# Nanobody variants against a helical face of ComFB

The nanobody covers a surface of the competence protein ComFB from Deferribacterales formed by two helices and a short loop. Leucine, isoleucine and phenylalanine side chains lie there among charged glutamates, lysines and an aspartate. All structures here are models, so every effect on binding is computed rather than measured.

Target sequence: MSKINIYDIDKIKNINEKRVWELLINFYEEHPEFCTCRDCVLDVAAITLNTIPPHYQVSDDISTAIKKISDEEILKVILEAAIRVSKYPHHI

Starting nanobody: QLQLVESGGGLVQAGGSMRLSCAASRNLDYVSVGWHRQAPGKQRELVAKIIVDVTMYADSVKGRFTISRDNTKNTVYLQMNSLKVEDTAVYYCAARDTLTKRSYWGQGTQVTVSS

Folding the sequences together gives this model.
Amino acid sequence: MSKINIYDIDKIKNINEKRVWELLINFYEEHPEFCTCRDCVLDVAAITLNTIPPHYQVSDDISTAIKKISDEEILKVILEAAIRVSKYPHHI
Amino acid sequence: QLQLVESGGGLVQAGGSMRLSCAASRNLDYVSVGWHRQAPGKQRELVAKIIVDVTMYADSVKGRFTISRDNTKNTVYLQMNSLKVEDTAVYYCAARDTLTKRSYWGQGTQVTVSS
């Protein structure tokens, strides 16, 4: 059978997932004008991750010279995503 | 650095209307702007906030007050209709830069609603 089936796909990580989530938590604490229901928040997170450049790497490997997106740029994307979701919310 | 200058306050009779203005010294891209008020003997409270076109109002002013912004003038307005004596307060414009997390406050403008 396939020899690669024993490899652990959990070793491949998008290094920005945790960063986005932490920035999003702070964003919603500071901006009560946006809906914090589960579906709205997860939509903002998904749009943000799909908008910023993908940055996957093997978790055990040394980071490459690839430039990380800044927190400021992620926050711009988060705000733009939150505004978009606010116009098409999952509730009302 | 962001400077905020409020204008438009004064004396008005109950049931009347008044518009406050908050002029910013630069564009308000990624800046949340709000109006707060503090009545004598009370704590400062949020009245309304706007970021881009998303707004939020305190329950006590919903349906009577409208916050808006004019990006060409870097100005945020608070239109206050159906004013009540309990709306009497010093009104402050406040801005929060979402990117730098810095906050900026105006000096306040007095609104007095007489019966």
């Amino acid at each position: 059978m396939s020899k690669i089936n024993i490899y652990d796909i959990d070793k491949i990580k998008n290094i920005n997932e945790k960063r986005v989530w932490e920035l999003l938590i702070n964003f919603y604490e500071e901006h009560p004008e946006f809906c914090t229901c589960r579906d709205c928040v997860l939509d903002v997170a998904a749009i943000t991750l799909n908008t910023i450049p993908p940055h996957y790497q093997v978790s055990d490997d040394i980071s490459t010279a690839i430039k990380k997106i800044s927190d400021e740029e992620i926050l711009k994307v988060i705000l733009e995503a939150a505004i978009r979701v606010s116009k098409y919310p999952h509730h009302i | 650095q962001l400077q905020l200058v409020e204008s438009g306050g004064g004396l008005v009779q109950a049931g009347g209307s008044m518009r406050l203005s908050c002029a910013a010294s630069r564009n308000l891209d990624y800046v949340s702007v709000g109006w707060h008020r503090q009545a004598p003997g009370k704590q400062r409270e949020l009245v309304a906030k706007i970021i881009v076109d998303v707004t939020m109002y305190a329950d006590s002013v919903k349906g009577r007050f409208t916050i808006s912004r004019d990006n060409t003038k870097n100005t945020v307005y608070l239109q206050m209709n159906s004013l009540k004596v309990e709306d009497t307060a010093v009104y402050y414009c406040a801005a929060r830069d979402t990117l730098t997390k810095r906050s900026y406050w105006g000096q306040g403008t007095q609104v007095t609603v007489s019966s």

Numbering is sequential along each chain and follows no antibody scheme. At the start, the binder's CDR1 reaches target Glu33, Lys76, Leu79 and Glu80. CDR2 covers the target loop from Pro32 to Phe34 and extends to Ile83 and Lys87, while CDR3 spans the helices near Glu30 and Leu75. Each step makes one or more replacements in the binder and is compared with the baseline, the best design up to that point.

## CDR2 and the end of CDR3

The first step combines Asp53→Gly and Met56→Asn in CDR2, and it ranks worse than the start. In the baseline, Asp53 forms a salt bridge with target Lys87, and Met56 rests against target Pro32 and Glu33. The variant cannot be placed reliably on the target. Losing either the charge or the long nonpolar side chain could be responsible.

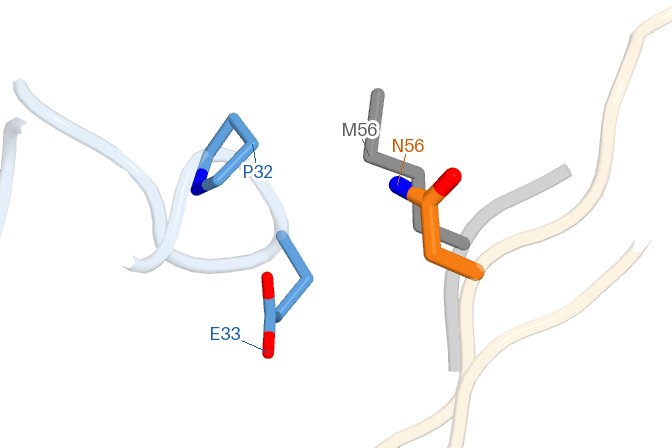
Met56→Asn beside target Pro32 and Glu33, with the old side chain in gray, the new one in orange and target residues in blue. Throughout, dashed lines are the polar contacts of just the one model drawn; the text follows the consensus of the predictions, so the two can differ.

Lys101→Arg in CDR3 is favored by the calculation and enters the baseline. Lysine hydrogen-bonds to target Asn26 and touches Glu30, whereas arginine lies against Leu75. Elsewhere, binder Lys49, Arg96 and Thr98 gain contact with target Pro32, Glu30 and Phe27, respectively, although Lys49 loses its salt bridge to Glu33. The benefit may come from closer packing across the site.

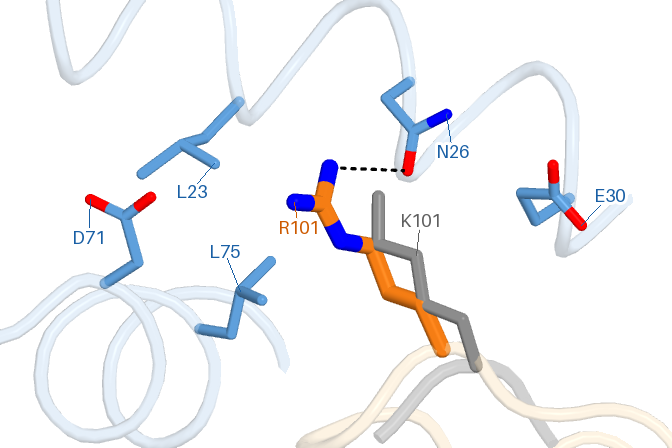
Lys101→Arg among target Leu23, Asn26, Glu30, Asp71 and Leu75.

Arg101→Tyr scores below this new baseline. Tyrosine leaves target Leu75 to touch and hydrogen-bond with Asn26. Binder Lys49 recovers its salt bridge, but the packing of Lys49 and Arg96 just gained disappears, as does the hydrogen bond from binder Ser32 to target Glu33. The new polar contacts apparently do not make up for these losses.

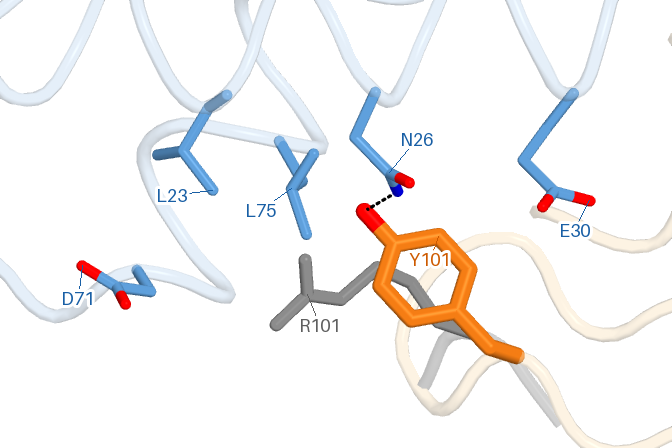
Arg101→Tyr with target Asn26, Glu30, Asp71 and Leu75.

Made together, Tyr30→Phe in CDR1 and Val52→Pro in CDR2 are disfavored. Baseline Tyr30 lies across target Lys76 and Leu79, and Val52 meets Ile83, but the variant has no dependable placement. Phenylalanine removes a hydroxyl and proline restricts the loop backbone, and this step cannot separate the two effects.

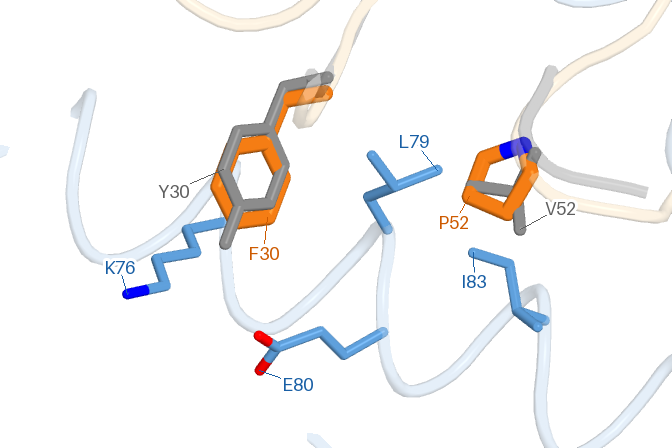
Tyr30→Phe and Val52→Pro along target Lys76, Leu79, Glu80 and Ile83.

With Ile50→Tyr in CDR2, the design ranks far worse. Ile50 only grazes target Glu33, so its direct contact does not explain a drop this large. The variant's position on the target is uncertain, and one possibility is that the bulky ring disturbs the shape of CDR2.

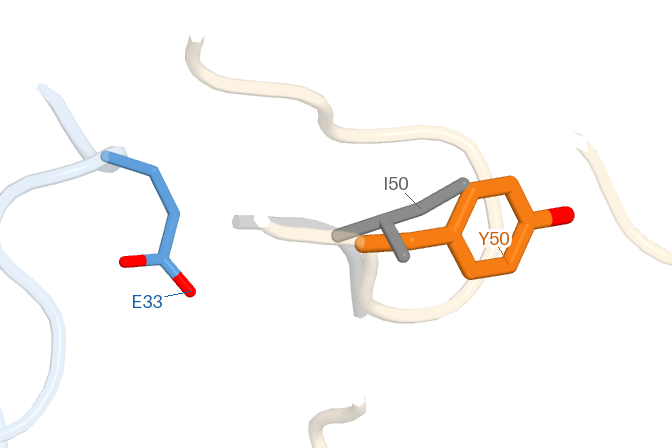
Ile50→Tyr near target Glu33.

Arg101→His scores about level with the baseline, so arginine stays. Histidine gives up target Leu75 and instead touches and hydrogen-bonds with Glu30. Position 101 thus seems able to serve comparably by engaging either helix, depending on the side chain.

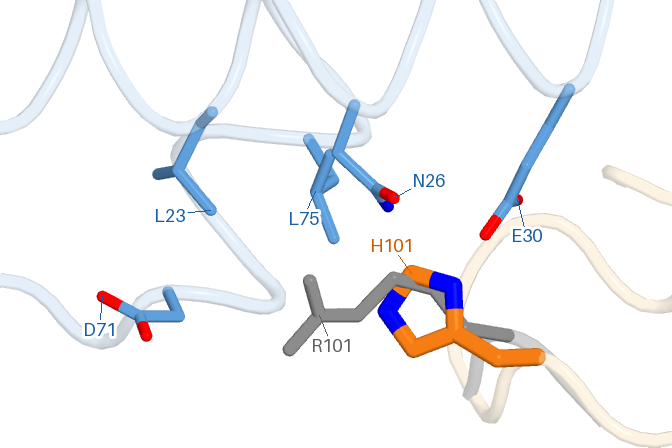
Arg101→His with target Asn26, Glu30, Asp71 and Leu75.

## The hydrophobic center and the tip of CDR3

Ile51→Val in CDR2 and Leu99→Pro in CDR3 together score far above the baseline, and both are carried forward. Valine keeps the contacts of isoleucine with target Glu33, Phe34 and Leu79. Proline sits against target Glu72 and Lys76, where leucine meets Leu75 and Lys76. Binder Arg101 also gains a salt bridge to target Asp71, and binder Tyr30 gains packing against Glu80. Proline may hold CDR3 in a suitable shape, but neither replacement is tested alone, so the credit belongs to the pair.

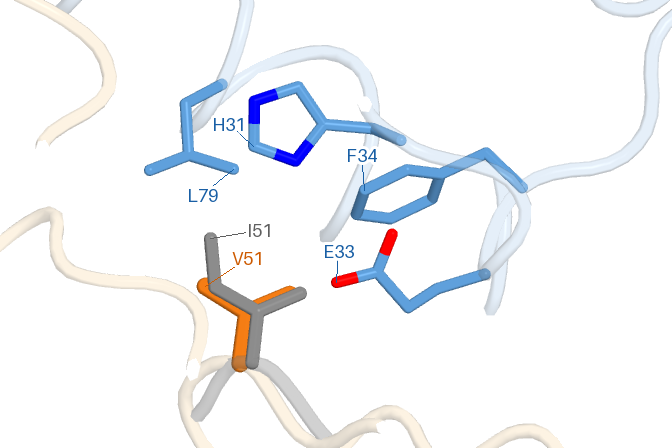
Ile51→Val among target His31, Glu33, Phe34 and Leu79.

Pro99→Val ranks worse. Valine touches the same target residues as proline, Glu72 and Lys76, so the contacts leave the difference unexplained. The result is consistent with a role for proline's constrained backbone.

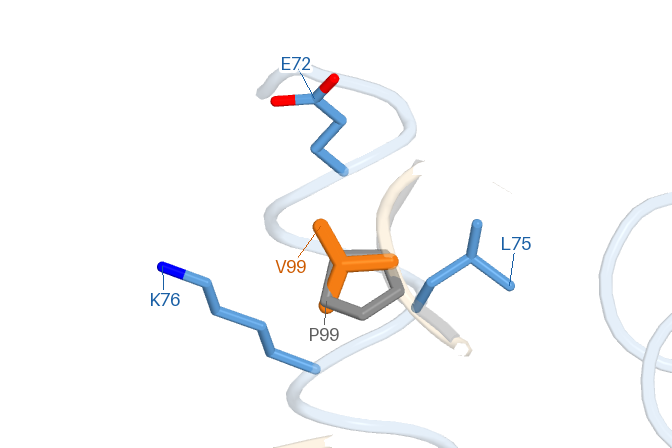
Pro99→Val beside target Glu72, Leu75 and Lys76.

Thr98→Val leaves the ranking essentially unchanged and is not kept. The similarly sized valine retains target Phe27 and Leu79 but loses His31, including the hydrogen bond. Binder Arg96 shifts its packing from target Glu30 to His31, and binder Lys49 regains the salt bridge to Glu33. The threonine hydroxyl appears dispensable, perhaps because these adjustments compensate.

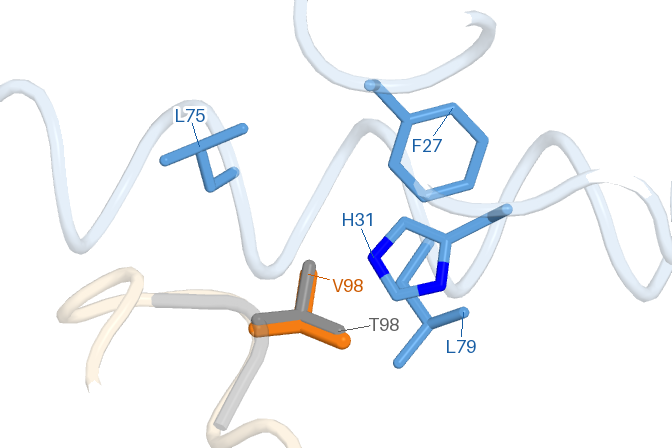
Thr98→Val among target Phe27, His31, Leu75 and Leu79.

## CDR3 and the acidic rim

The calculation disfavors Arg101→Phe. The ring keeps contact with target Leu75 and adds Asn26, Phe27 and Glu30, while binder Thr100 settles against Glu72. However, the salt bridge to target Asp71 is gone, and broader packing does not seem to offset the loss of a polar group in these acidic surroundings.

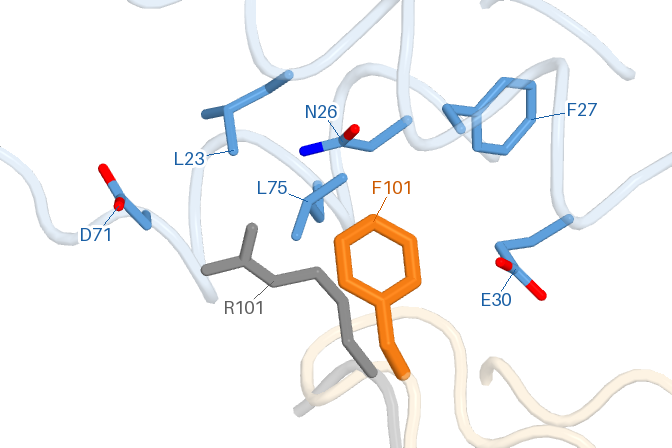
Arg101→Phe with target Asn26, Phe27, Glu30, Asp71 and Leu75.

Thr100→Lys ranks about the same as the baseline, which retains threonine. A marginal contact with target Glu72 becomes a salt bridge, and binder Lys49 trades its contact with target Pro32 for a salt bridge to Glu33. Charge pairs at a protein surface often yield little because water already solvates both partners, which may be the case here.

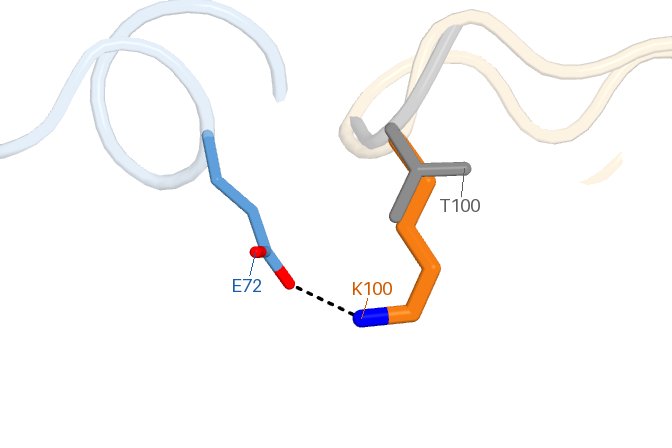
Thr100→Lys opposite target Glu72.

Arg96→Ser makes no clear difference and is not adopted. Arginine lies against target Glu30 and forms a salt bridge with it, while serine makes no consistent contact with the target. Binder Thr98 meanwhile shifts its packing from target His31 to Leu75. The salt bridge at position 96 appears to contribute little overall.

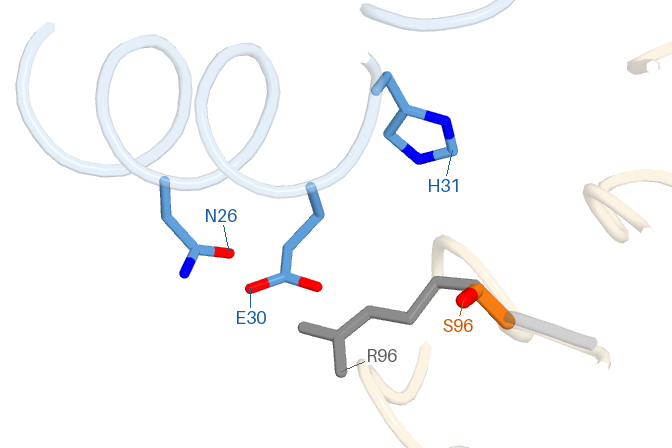
Arg96→Ser near target Asn26, Glu30 and His31.

Arg96→Tyr ranks better and becomes part of the baseline. Tyrosine gives up the salt bridge but rests against both target Glu30 and His31. Together with the serine result, this suggests that covering the patch with a ring is worth more than pairing with its charge.

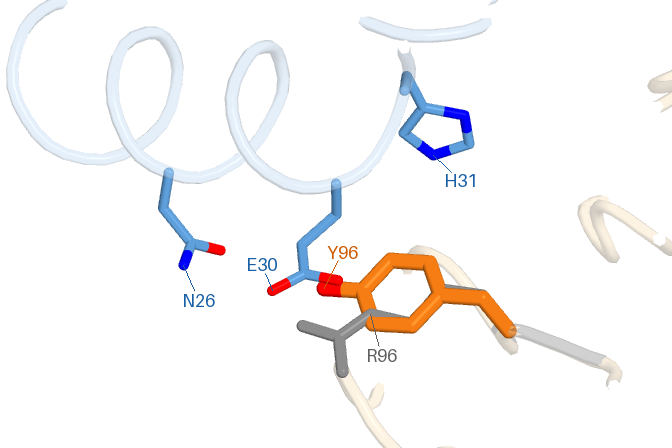
Arg96→Tyr near target Asn26, Glu30 and His31.

The combination of Pro99→Asn and Thr100→Lys scores below the baseline. Asparagine keeps proline's contacts with target Glu72 and Lys76 and adds a hydrogen bond to the Lys76 backbone, while lysine again pairs with Glu72. Because Thr100→Lys alone is neutral on the preceding baseline, the loss of proline is the likelier cause.

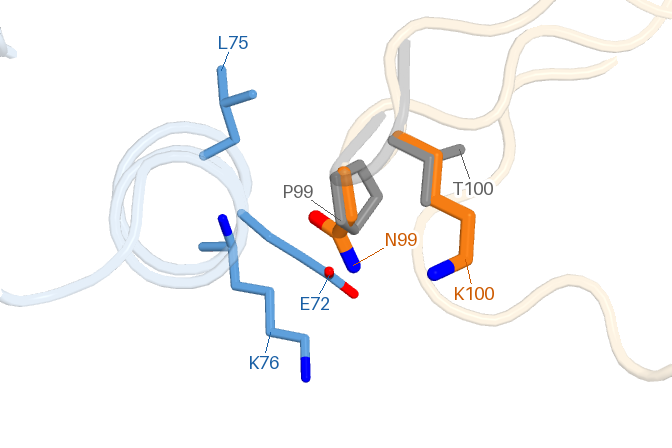
Pro99→Asn and Thr100→Lys beside target Glu72, Leu75 and Lys76.

Tyr96→Lys with Arg101→Lys is disfavored by the calculation. Lys96 forms a salt bridge with target Glu30 but lacks tyrosine's contact with His31. Lys101 touches target Asn26 and Leu75 without arginine's bridge to Asp71. Each replacement removes a residue favored in an earlier step, so both may contribute.

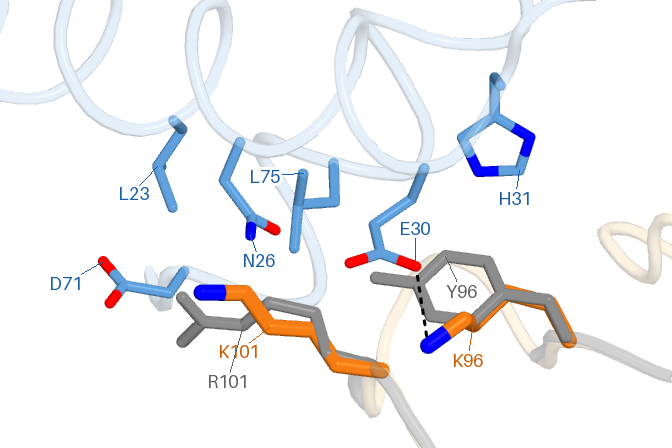
Tyr96→Lys and Arg101→Lys with target Asn26, Glu30, His31, Asp71 and Leu75.

## CDR1 and CDR3 around target Lys76 and Leu79

Tyr30→Gln in CDR1 scores far below the baseline. Tyrosine spreads over target Lys76, Leu79 and Glu80 and hydrogen-bonds to Glu80, whereas the glutamine variant yields no trustworthy arrangement of the complex. Glutamine can form hydrogen bonds too, which points to the broad aromatic face as the probable missing feature.

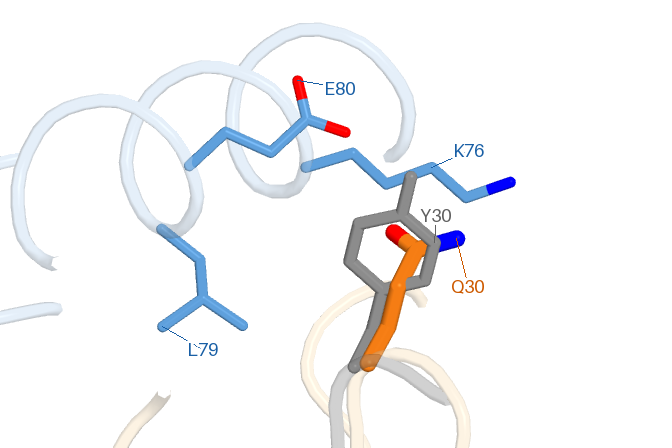
Tyr30→Gln, overlaid on the baseline's pose, with target Lys76, Leu79 and Glu80.

Thr98→Leu with Pro99→Lys ranks far worse. In the baseline, Thr98 fits among target Phe27, His31 and Leu79 and hydrogen-bonds to His31, while Pro99 meets Glu72 and Lys76. The variant's placement is too uncertain to assign contacts. Leucine may crowd a space that suits threonine or valine, the loop may lose its shape without proline, or both.

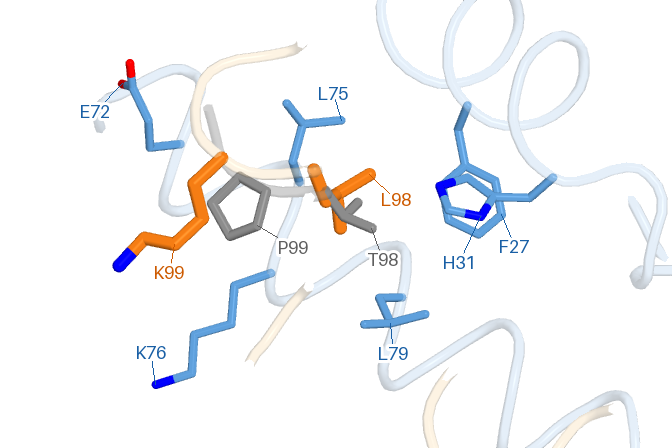
Thr98→Leu and Pro99→Lys with target Phe27, His31, Glu72, Leu75, Lys76 and Leu79.

## The whole interface

The best design overall carries Ile51→Val, Arg96→Tyr, Leu99→Pro and Lys101→Arg. It ranks far better than the start, and its interface is predicted with confidence.

Final nanobody: QLQLVESGGGLVQAGGSMRLSCAASRNLDYVSVGWHRQAPGKQRELVAKIVVDVTMYADSVKGRFTISRDNTKNTVYLQMNSLKVEDTAVYYCAAYDTPTRRSYWGQGTQVTVSS

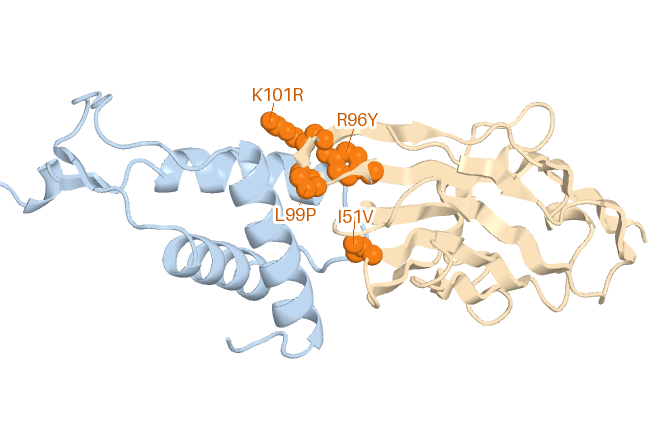
The final complex, with the target in pale blue, the binder in pale orange and side chains that differ from the start as orange spheres.

The predictions favor a binder that covers the nonpolar center of this surface with closely fitting side chains. Tyr30, Val51 and Thr98 converge on target Leu79, with an aromatic ring preferred to glutamine at 30 and either threonine or valine accepted at 98. In CDR2, Val52 and Val54 cover target Ile83, Asp53 pairs with Lys87, and Lys49 and Met56 lie along Pro32 and Glu33. In CDR3, the calculation prefers tyrosine at 96 against target Glu30 and His31, proline at 99 against Glu72 and Lys76, and arginine at 101 reaching Asp71 and Leu75. Histidine matches arginine at 101 on an earlier baseline, and Val51 is supported only in combination with Pro99.

The predictions argue against glutamine at binder position 30, tyrosine at 50, tyrosine or phenylalanine at 101, and giving up proline at 99. Phe30, Pro52, Gly53, Asn56, Lys96 and Leu98 appear only in disfavored pairs, so their individual costs are unknown. Salt bridges from positions 96 and 100 bring no clear advantage: although the rim is acidic, predicted binding appears to depend more on side-chain fit and loop shape than on added positive charge.